Substitution trials on a minibinder against an AsnC-type protein

The target was an HTH asnC-type domain-containing protein from Actinomycetota.

Target sequence: MAAALDEKDCAILAELQERGDMPNVELARRVELSPAATLRRVQRLRADGVIEAVRAVVSPEEAGLSLEAFVLVSLDEHTTRGDVAFQRALAAMPNVVRADNVTGQEDALIHVVAADAKELQRVLLALSRSGVQRFTTMLKLQTFKPPTPLPLRPSVRSSPARSRSRGA

Starting binder sequence: SNSVTASTTQERDKDGNWTVTVTFKDDKGEVAQFREDYTKKEIEEKEGEERETTVTVGGHKFLIHIYFDAEDVLLVAFPRLTESQ

Here is the predicted structure of the unmutated complex.
Amino acid sequence: MAAALDEKDCAILAELQERGDMPNVELARRVELSPAATLRRVQRLRADGVIEAVRAVVSPEEAGLSLEAFVLVSLDEHTTRGDVAFQRALAAMPNVVRADNVTGQEDALIHVVAADAKELQRVLLALSRSGVQRFTTMLKLQTFKPPTPLPLRPSVRSSPARSRSRGA
Amino acid sequence: SNSVTASTTQERDKDGNWTVTVTFKDDKGEVAQFREDYTKKEIEEKEGEERETTVTVGGHKFLIHIYFDAEDVLLVAFPRLTESQ
């Protein structure tokens, strides 16, 4: 946690999280900065890694990947070597769109997309061969809440001491 | 609502034997389980075989599709149309 974000940085990030392809002139207008100042802030936020990437968000269903599943995985080995081997296997599985090491009784939570049951089967088979001892597959039925922008706050600054006066 | 959902757990032991379990839940918790056990030898003997079976739980039909690969058994339960109305 290294980045100190001021109020304008948070406003820029809020706008770009809603529309990542927003033209810089429009962004500047919305956050009440000059285009030059806005561009410099965006470049810094990218250079500092606060903006990790700008990507299209694609609907799996509209793109023909209408099956989604979440898979809880327990690995055969709970070692660094086993974790690295699993990570390498996941990198070769394009239908695995996210995978996180998690706490709890299981080791990882895997997010899979597929066009049909046959494709999903192939993904699950690949997982079963990747050092997995046990896995539980849960089909996604619907989205209750889509991904939303992160709730950002400016870094806290020391305020001048402005305590309420107590009558004395 | 009378919805029933399914999840599938597959677990391989050290000898290559698989247990596959489909757990069915409603809003009150687990209401049914479908389980099959396959030895490594059985899986090898069934290589390339596909099976489908239908299970009815709480008036909802689920198709259980089982595939056998030389080293693995894959079981995927899909929630399907209810036939209860």

All structures and outcomes here were predicted by computation, and none was measured.

Trial 1 made T8->S + Q10->W + Y67->M in the starting binder, the first template. Binder T8 and Q10 had formed backbone hydrogen bonds with target strand residues T137 and F135, and Y67 had rested on target helix residue Q121. The set was predicted to hurt binding badly. No reliable bound structure emerged. Tryptophan may have crowded the paired strands, but no substitution was isolated.

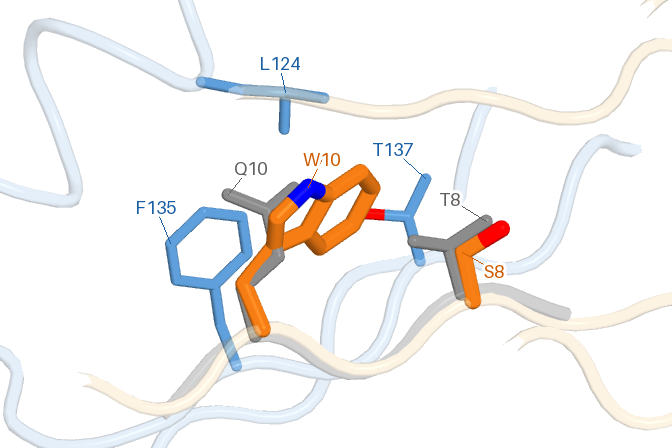
Binder Q10->W + T8->S near target L124, F135 and T137, with old side chains gray, new ones orange and target residues blue. Dashes in these pictures mark polar contacts in a single prediction; the discussion ignores those that don't recur across predictions.

Trial 2 made R12->G + Y67->N + L74->Y. R12 had contacted target D76, V132 and Q133, Y67 had touched Q121, and L74 had covered Q121 and L124. The result was a far looser predicted binder than the template. Its placement was uncertain. Glycine may have slackened the first strand, or tyrosine crowded the target helix.

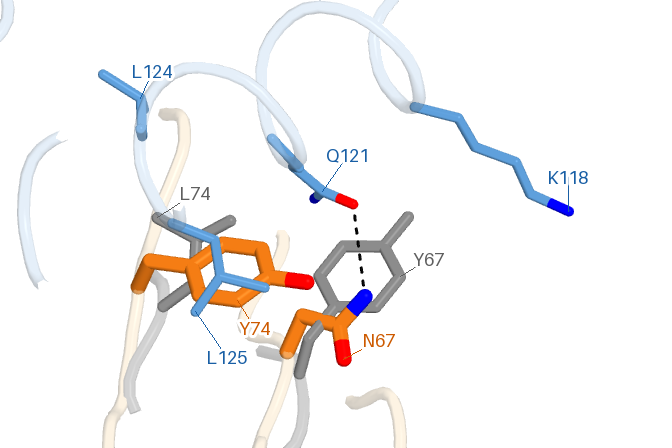
Binder L74->Y + Y67->N near target Q121, L124 and L125.

Trial 3 made T8->S + E11->R + Y67->L + D72->E, replacing residues that had contacted target T137, R134, Q121 and S128, respectively. Built into the template, these substitutions greatly loosened modelled binding. There were no trustworthy contacts to inspect, though repulsion between the new arginine and target R134 was plausible.

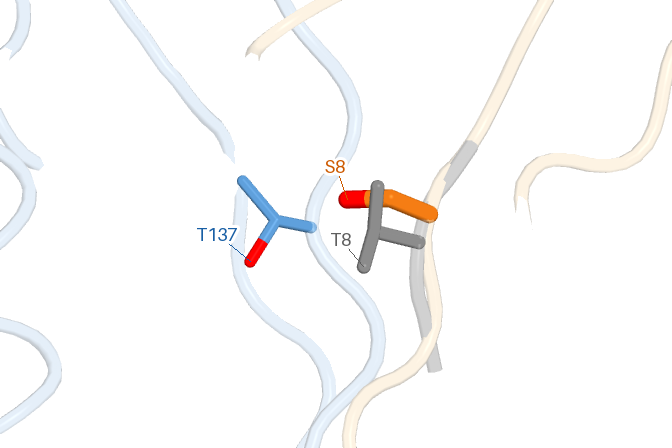
Binder T8->S beside target T137.

Trial 4 made Q10->V + E11->Q + V76->M. Q10 and E11 had lain against target F135 and R134, while V76 had grazed L120 and L124. The computed verdict was reduced binding. The complex could not be modelled with confidence, leaving the cause open.

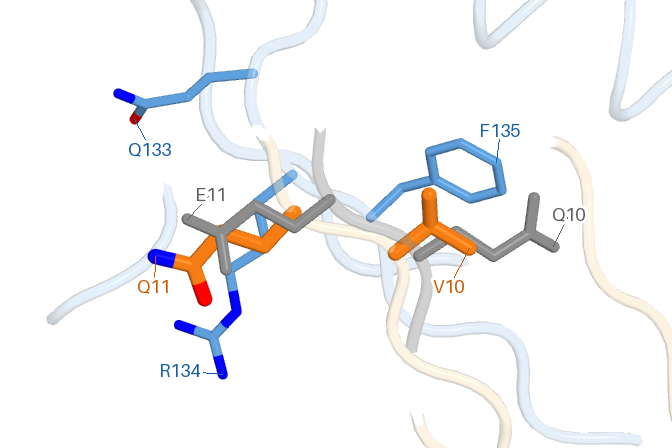
Binder Q10->V + E11->Q beside target Q133, R134 and F135.

Trial 5 made T9->D + Q10->W + D72->I. T9 had touched target R134 and hydrogen-bonded to T136, Q10 had paired with F135, and D72 had hydrogen-bonded to S128. The set was expected to leave the binder holding far less tightly. No dependable pose was found. Both sets containing W10 had fared poorly, suggesting that its bulk was unwelcome.

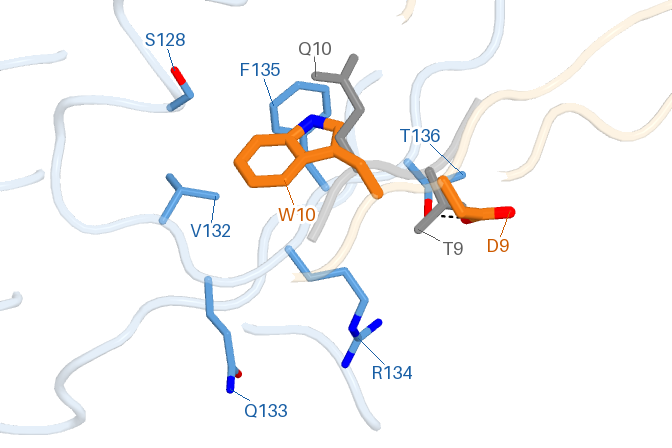
Binder Q10->W + T9->D near target R134, F135 and T136.

Trial 6 made E36->K + L74->A + V76->I. E36 had no lasting target contact, L74 had covered target Q121 and L124, and V76 had scarcely reached L120 and L124. The set was of interest because it improved predicted binding, and it became the template. A74 sat against target Q121, L124 and L125, and I76 against L120, Q121 and L124. Binder R12 also gained a bond to the target S128 backbone, and Y67 reached L125. Less bulk at 74 and slightly more at 76 probably seated the sheet better on the helix.

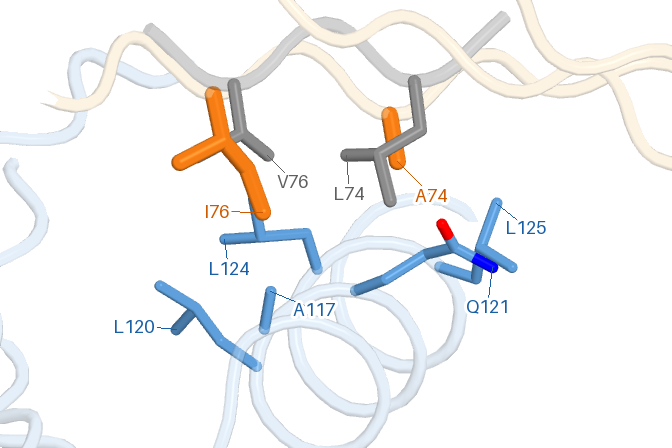
Binder L74->A + V76->I against target L120, Q121, L124 and L125.

Trial 7 made T8->V + Y67->L + F78->I. T8 had paired with target T137, Y67 had touched Q121 and L125, and F78 had touched the target's own L67, A117 and L139. On evaluation, the set helped predicted binding and was carried forward. Binder V8 and L67 kept their predecessors' contacts, whereas I78 kept only L139, and I76 lost L124. The backbones of binder H65 and A74 gained hydrogen bonds to target Q121, so removing two aromatic rings may have let the helix approach the sheet.

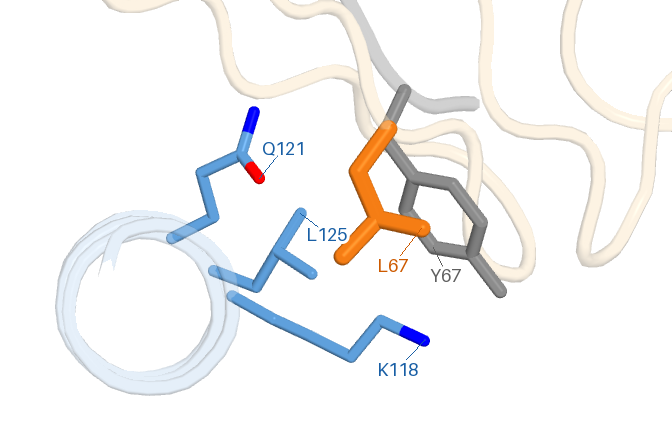
Binder Y67->L near target K118, Q121 and L125.

Trial 8 made E11->K + E50->M + L67->R + V73->A. E11 and E50 had formed salt bridges with target R134 and K118, L67 had covered Q121 and L125, and V73 had brushed L125. This design was modelled as a much weaker binder than the template. It had no reliable pose. Removing two acids and adding two bases probably clashed with this positively charged surface.

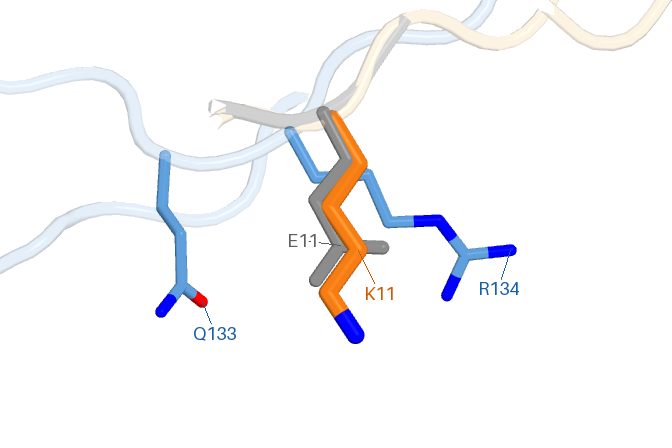
Binder E11->K beside target Q133 and R134.

Trial 9 made Q10->E + D69->A + A74->Y. Q10 had paired with target F135, D69 had touched L125 and salt-bridged R129, and A74 had nestled against Q121, L124 and L125. Introduced into the template, the set sharply loosened predicted binding. E10 kept the pairing, but A69 lost the salt bridge. Y74 reached target S128 and F135 while giving up Q121, and binder R12 and W18 lost S128. The large ring may have displaced more useful contacts than it supplied.

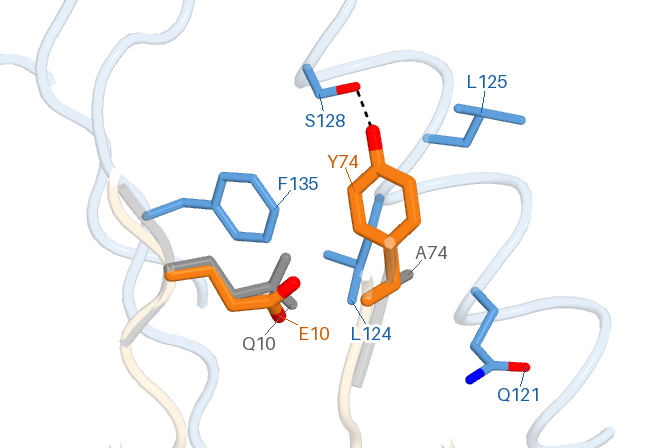
Binder A74->Y + Q10->E near target Q121, L124, S128 and F135.

Trial 10 made E11->F + D69->N + L75->F. E11 and D69 had salt-bridged target R134 and R129, and L75 had skimmed Q121 and L124. The predicted verdict was greatly reduced binding. F11 lay against target Q133 and R134, and N69 against L125, while F75 made little contact. Losing both charge pairs was the likeliest cause.

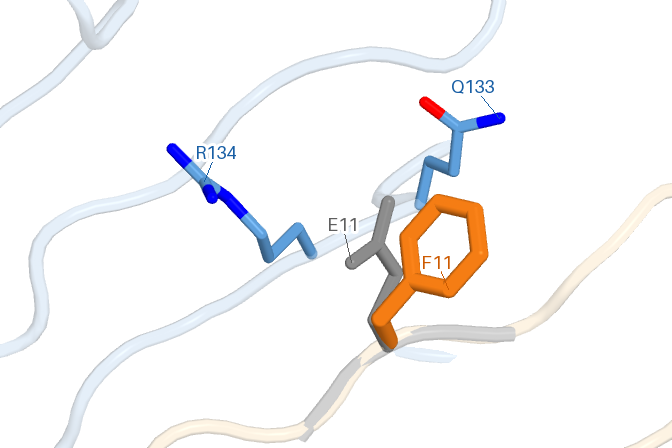
Binder E11->F beside target Q133 and R134.

Trial 11 made R12->K + H60->E + I66->E + L81->D. R12 had salt-bridged target D76 and bonded to the backbones of S128, V132 and Q133. I66 had grazed target Q121, and H60 and L81 had no steady partners. By prediction, the set left the binder holding more tightly, and it became the template. Of the old partners, K12 kept only Q133. Binder D72 settled against target S128 but lost a salt bridge to R129, and T9 left R134. These contacts did not explain the gain, although added negative charge may have suited the basic site.

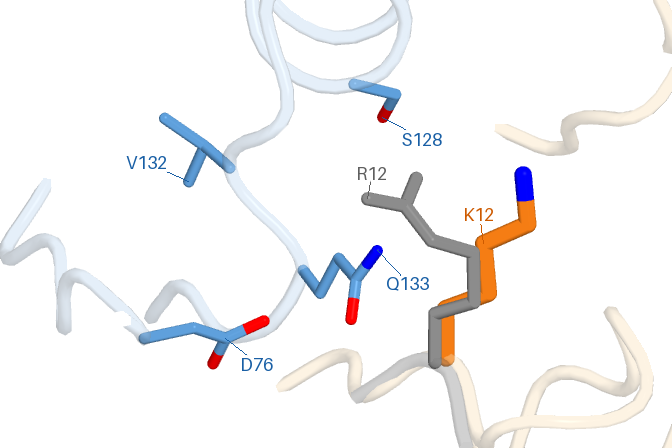
Binder R12->K near target D76, S128, V132 and Q133.

Trial 12 made S3->N + V22->I + A70->G, all at positions without persistent target contact. The set was informative in that it hardly moved predicted binding, and the template was kept. G70 brushed target R129. Binder D72 regained its salt bridge to R129 while E11 lost its own to R134, so small shifts may have cancelled.

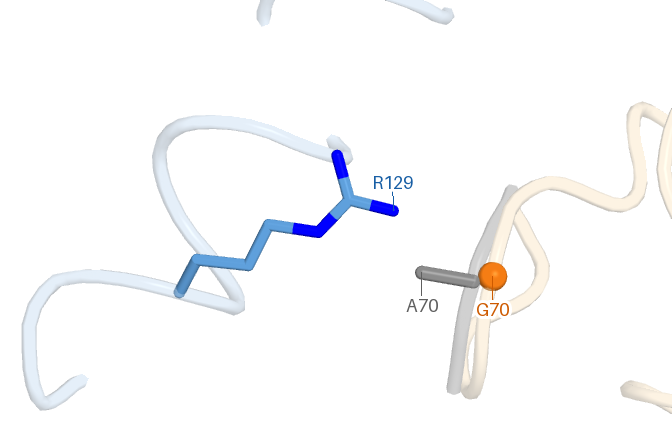
Binder A70->G near target R129.

Trial 13 made S7->I + E11->Q + A77->P. S7 had lightly touched target T136 through M138, E11 had salt-bridged R134, and A77 had grazed L139. When evaluated, the set severely hurt computed binding. I7 met target M138, but Q11 lacked the salt bridge and binder I78 left L139. Proline, which cannot donate a backbone hydrogen bond, may have distorted its strand.

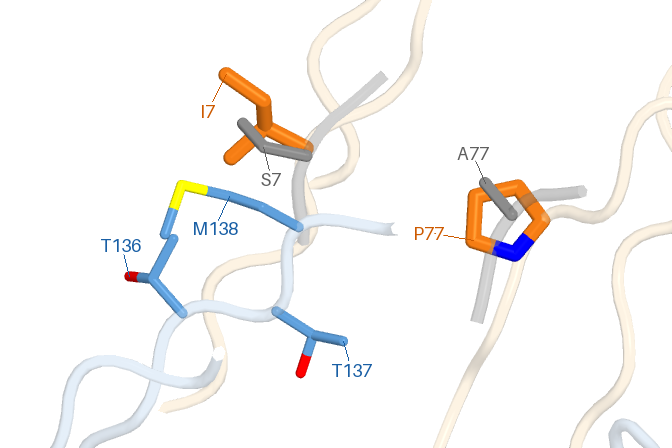
Binder S7->I + A77->P with target T136, T137 and M138.

Trial 14 made V8->T + K36->E + D72->T + I78->F. V8 had paired with target T137, D72 had touched S128, I78 had touched L139, and K36 had no steady partner. The product was a far looser predicted binder than the template. T8 kept the pairing, T72 hydrogen-bonded to target S128, and F78 added A117 and L120, while binder E50 lost its packing against K118. The contacts did not account for so large a drop, but three substitutions undid parts of earlier favorable sets.

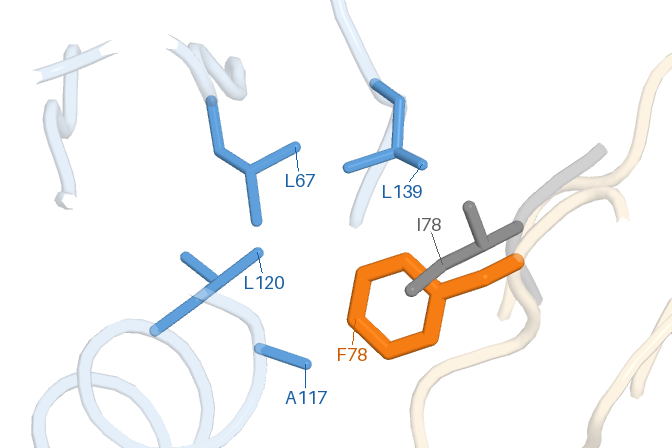
Binder I78->F near target L67, A117, L120 and L139.

Trial 15 made Q10->E + K12->E + H65->L + E66->R. Q10 and K12 had paired with target F135 and Q133, H65 had contacted A117 and Q121, and E66 had grazed Q121. Placed in the template, the set loosened modelled binding. The backbone bonds survived, but E12, L65 and E50 no longer packed against target Q133, A117 and K118, respectively. That thinner packing may have outweighed new bonds from binder D72 to target S128 and R129.

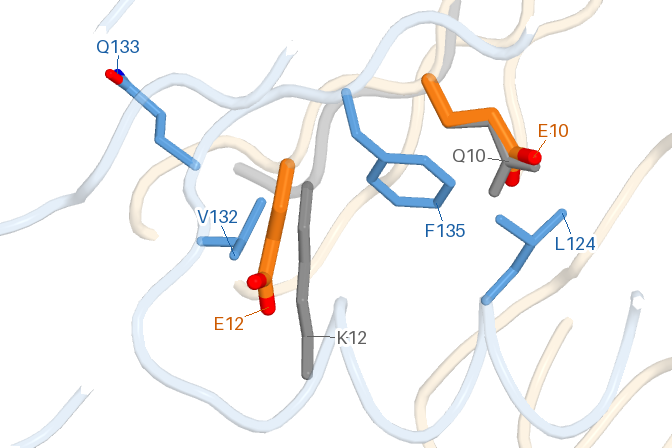
Binder Q10->E + K12->E near target V132, Q133 and F135.

The best design came from trial 11 and also carried the substitutions of trials 6 and 7. It had a confidently modelled interface and was predicted to bind far better than the start.

Final binder sequence: SNSVTASVTQEKDKDGNWTVTVTFKDDKGEVAQFRKDYTKKEIEEKEGEERETTVTVGGEKFLIHELFDAEDVALIAIPRDTESQ

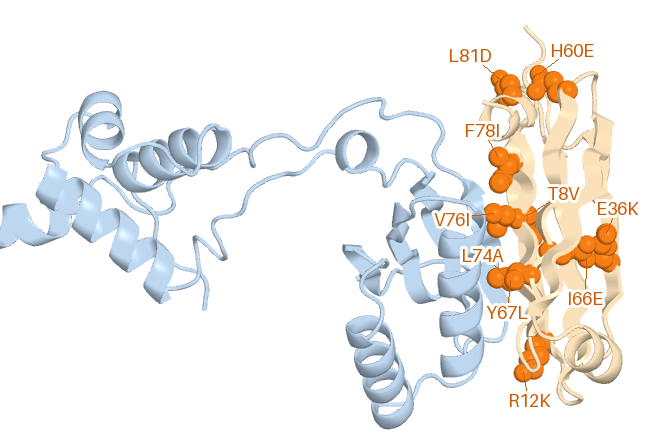
The final complex, with the target pale blue, the binder pale orange and side chains that differ from the start as orange spheres.

The predictions favored a binder that paired residues 8 to 12 with the target strand from Q133 to T137 and laid its sheet across the helix from A117 to R129. Because substitutions came in sets, individual preferences remained inferences. Along the strand, the favored binder had V8, T9, Q10 and K12, with W18 also covering target F135. Against the helix, it had a small A74 and aliphatic L67 and I76, leaving room for backbone bonds to target Q121, while I78 met L139. Acidic E11, E50 and D69 matched target R134, K118 and R129. The predictions disfavored sets that removed those acids, introduced large aromatic rings at binder positions 10, 74 or 78, or put glycine or proline into the contacting strands.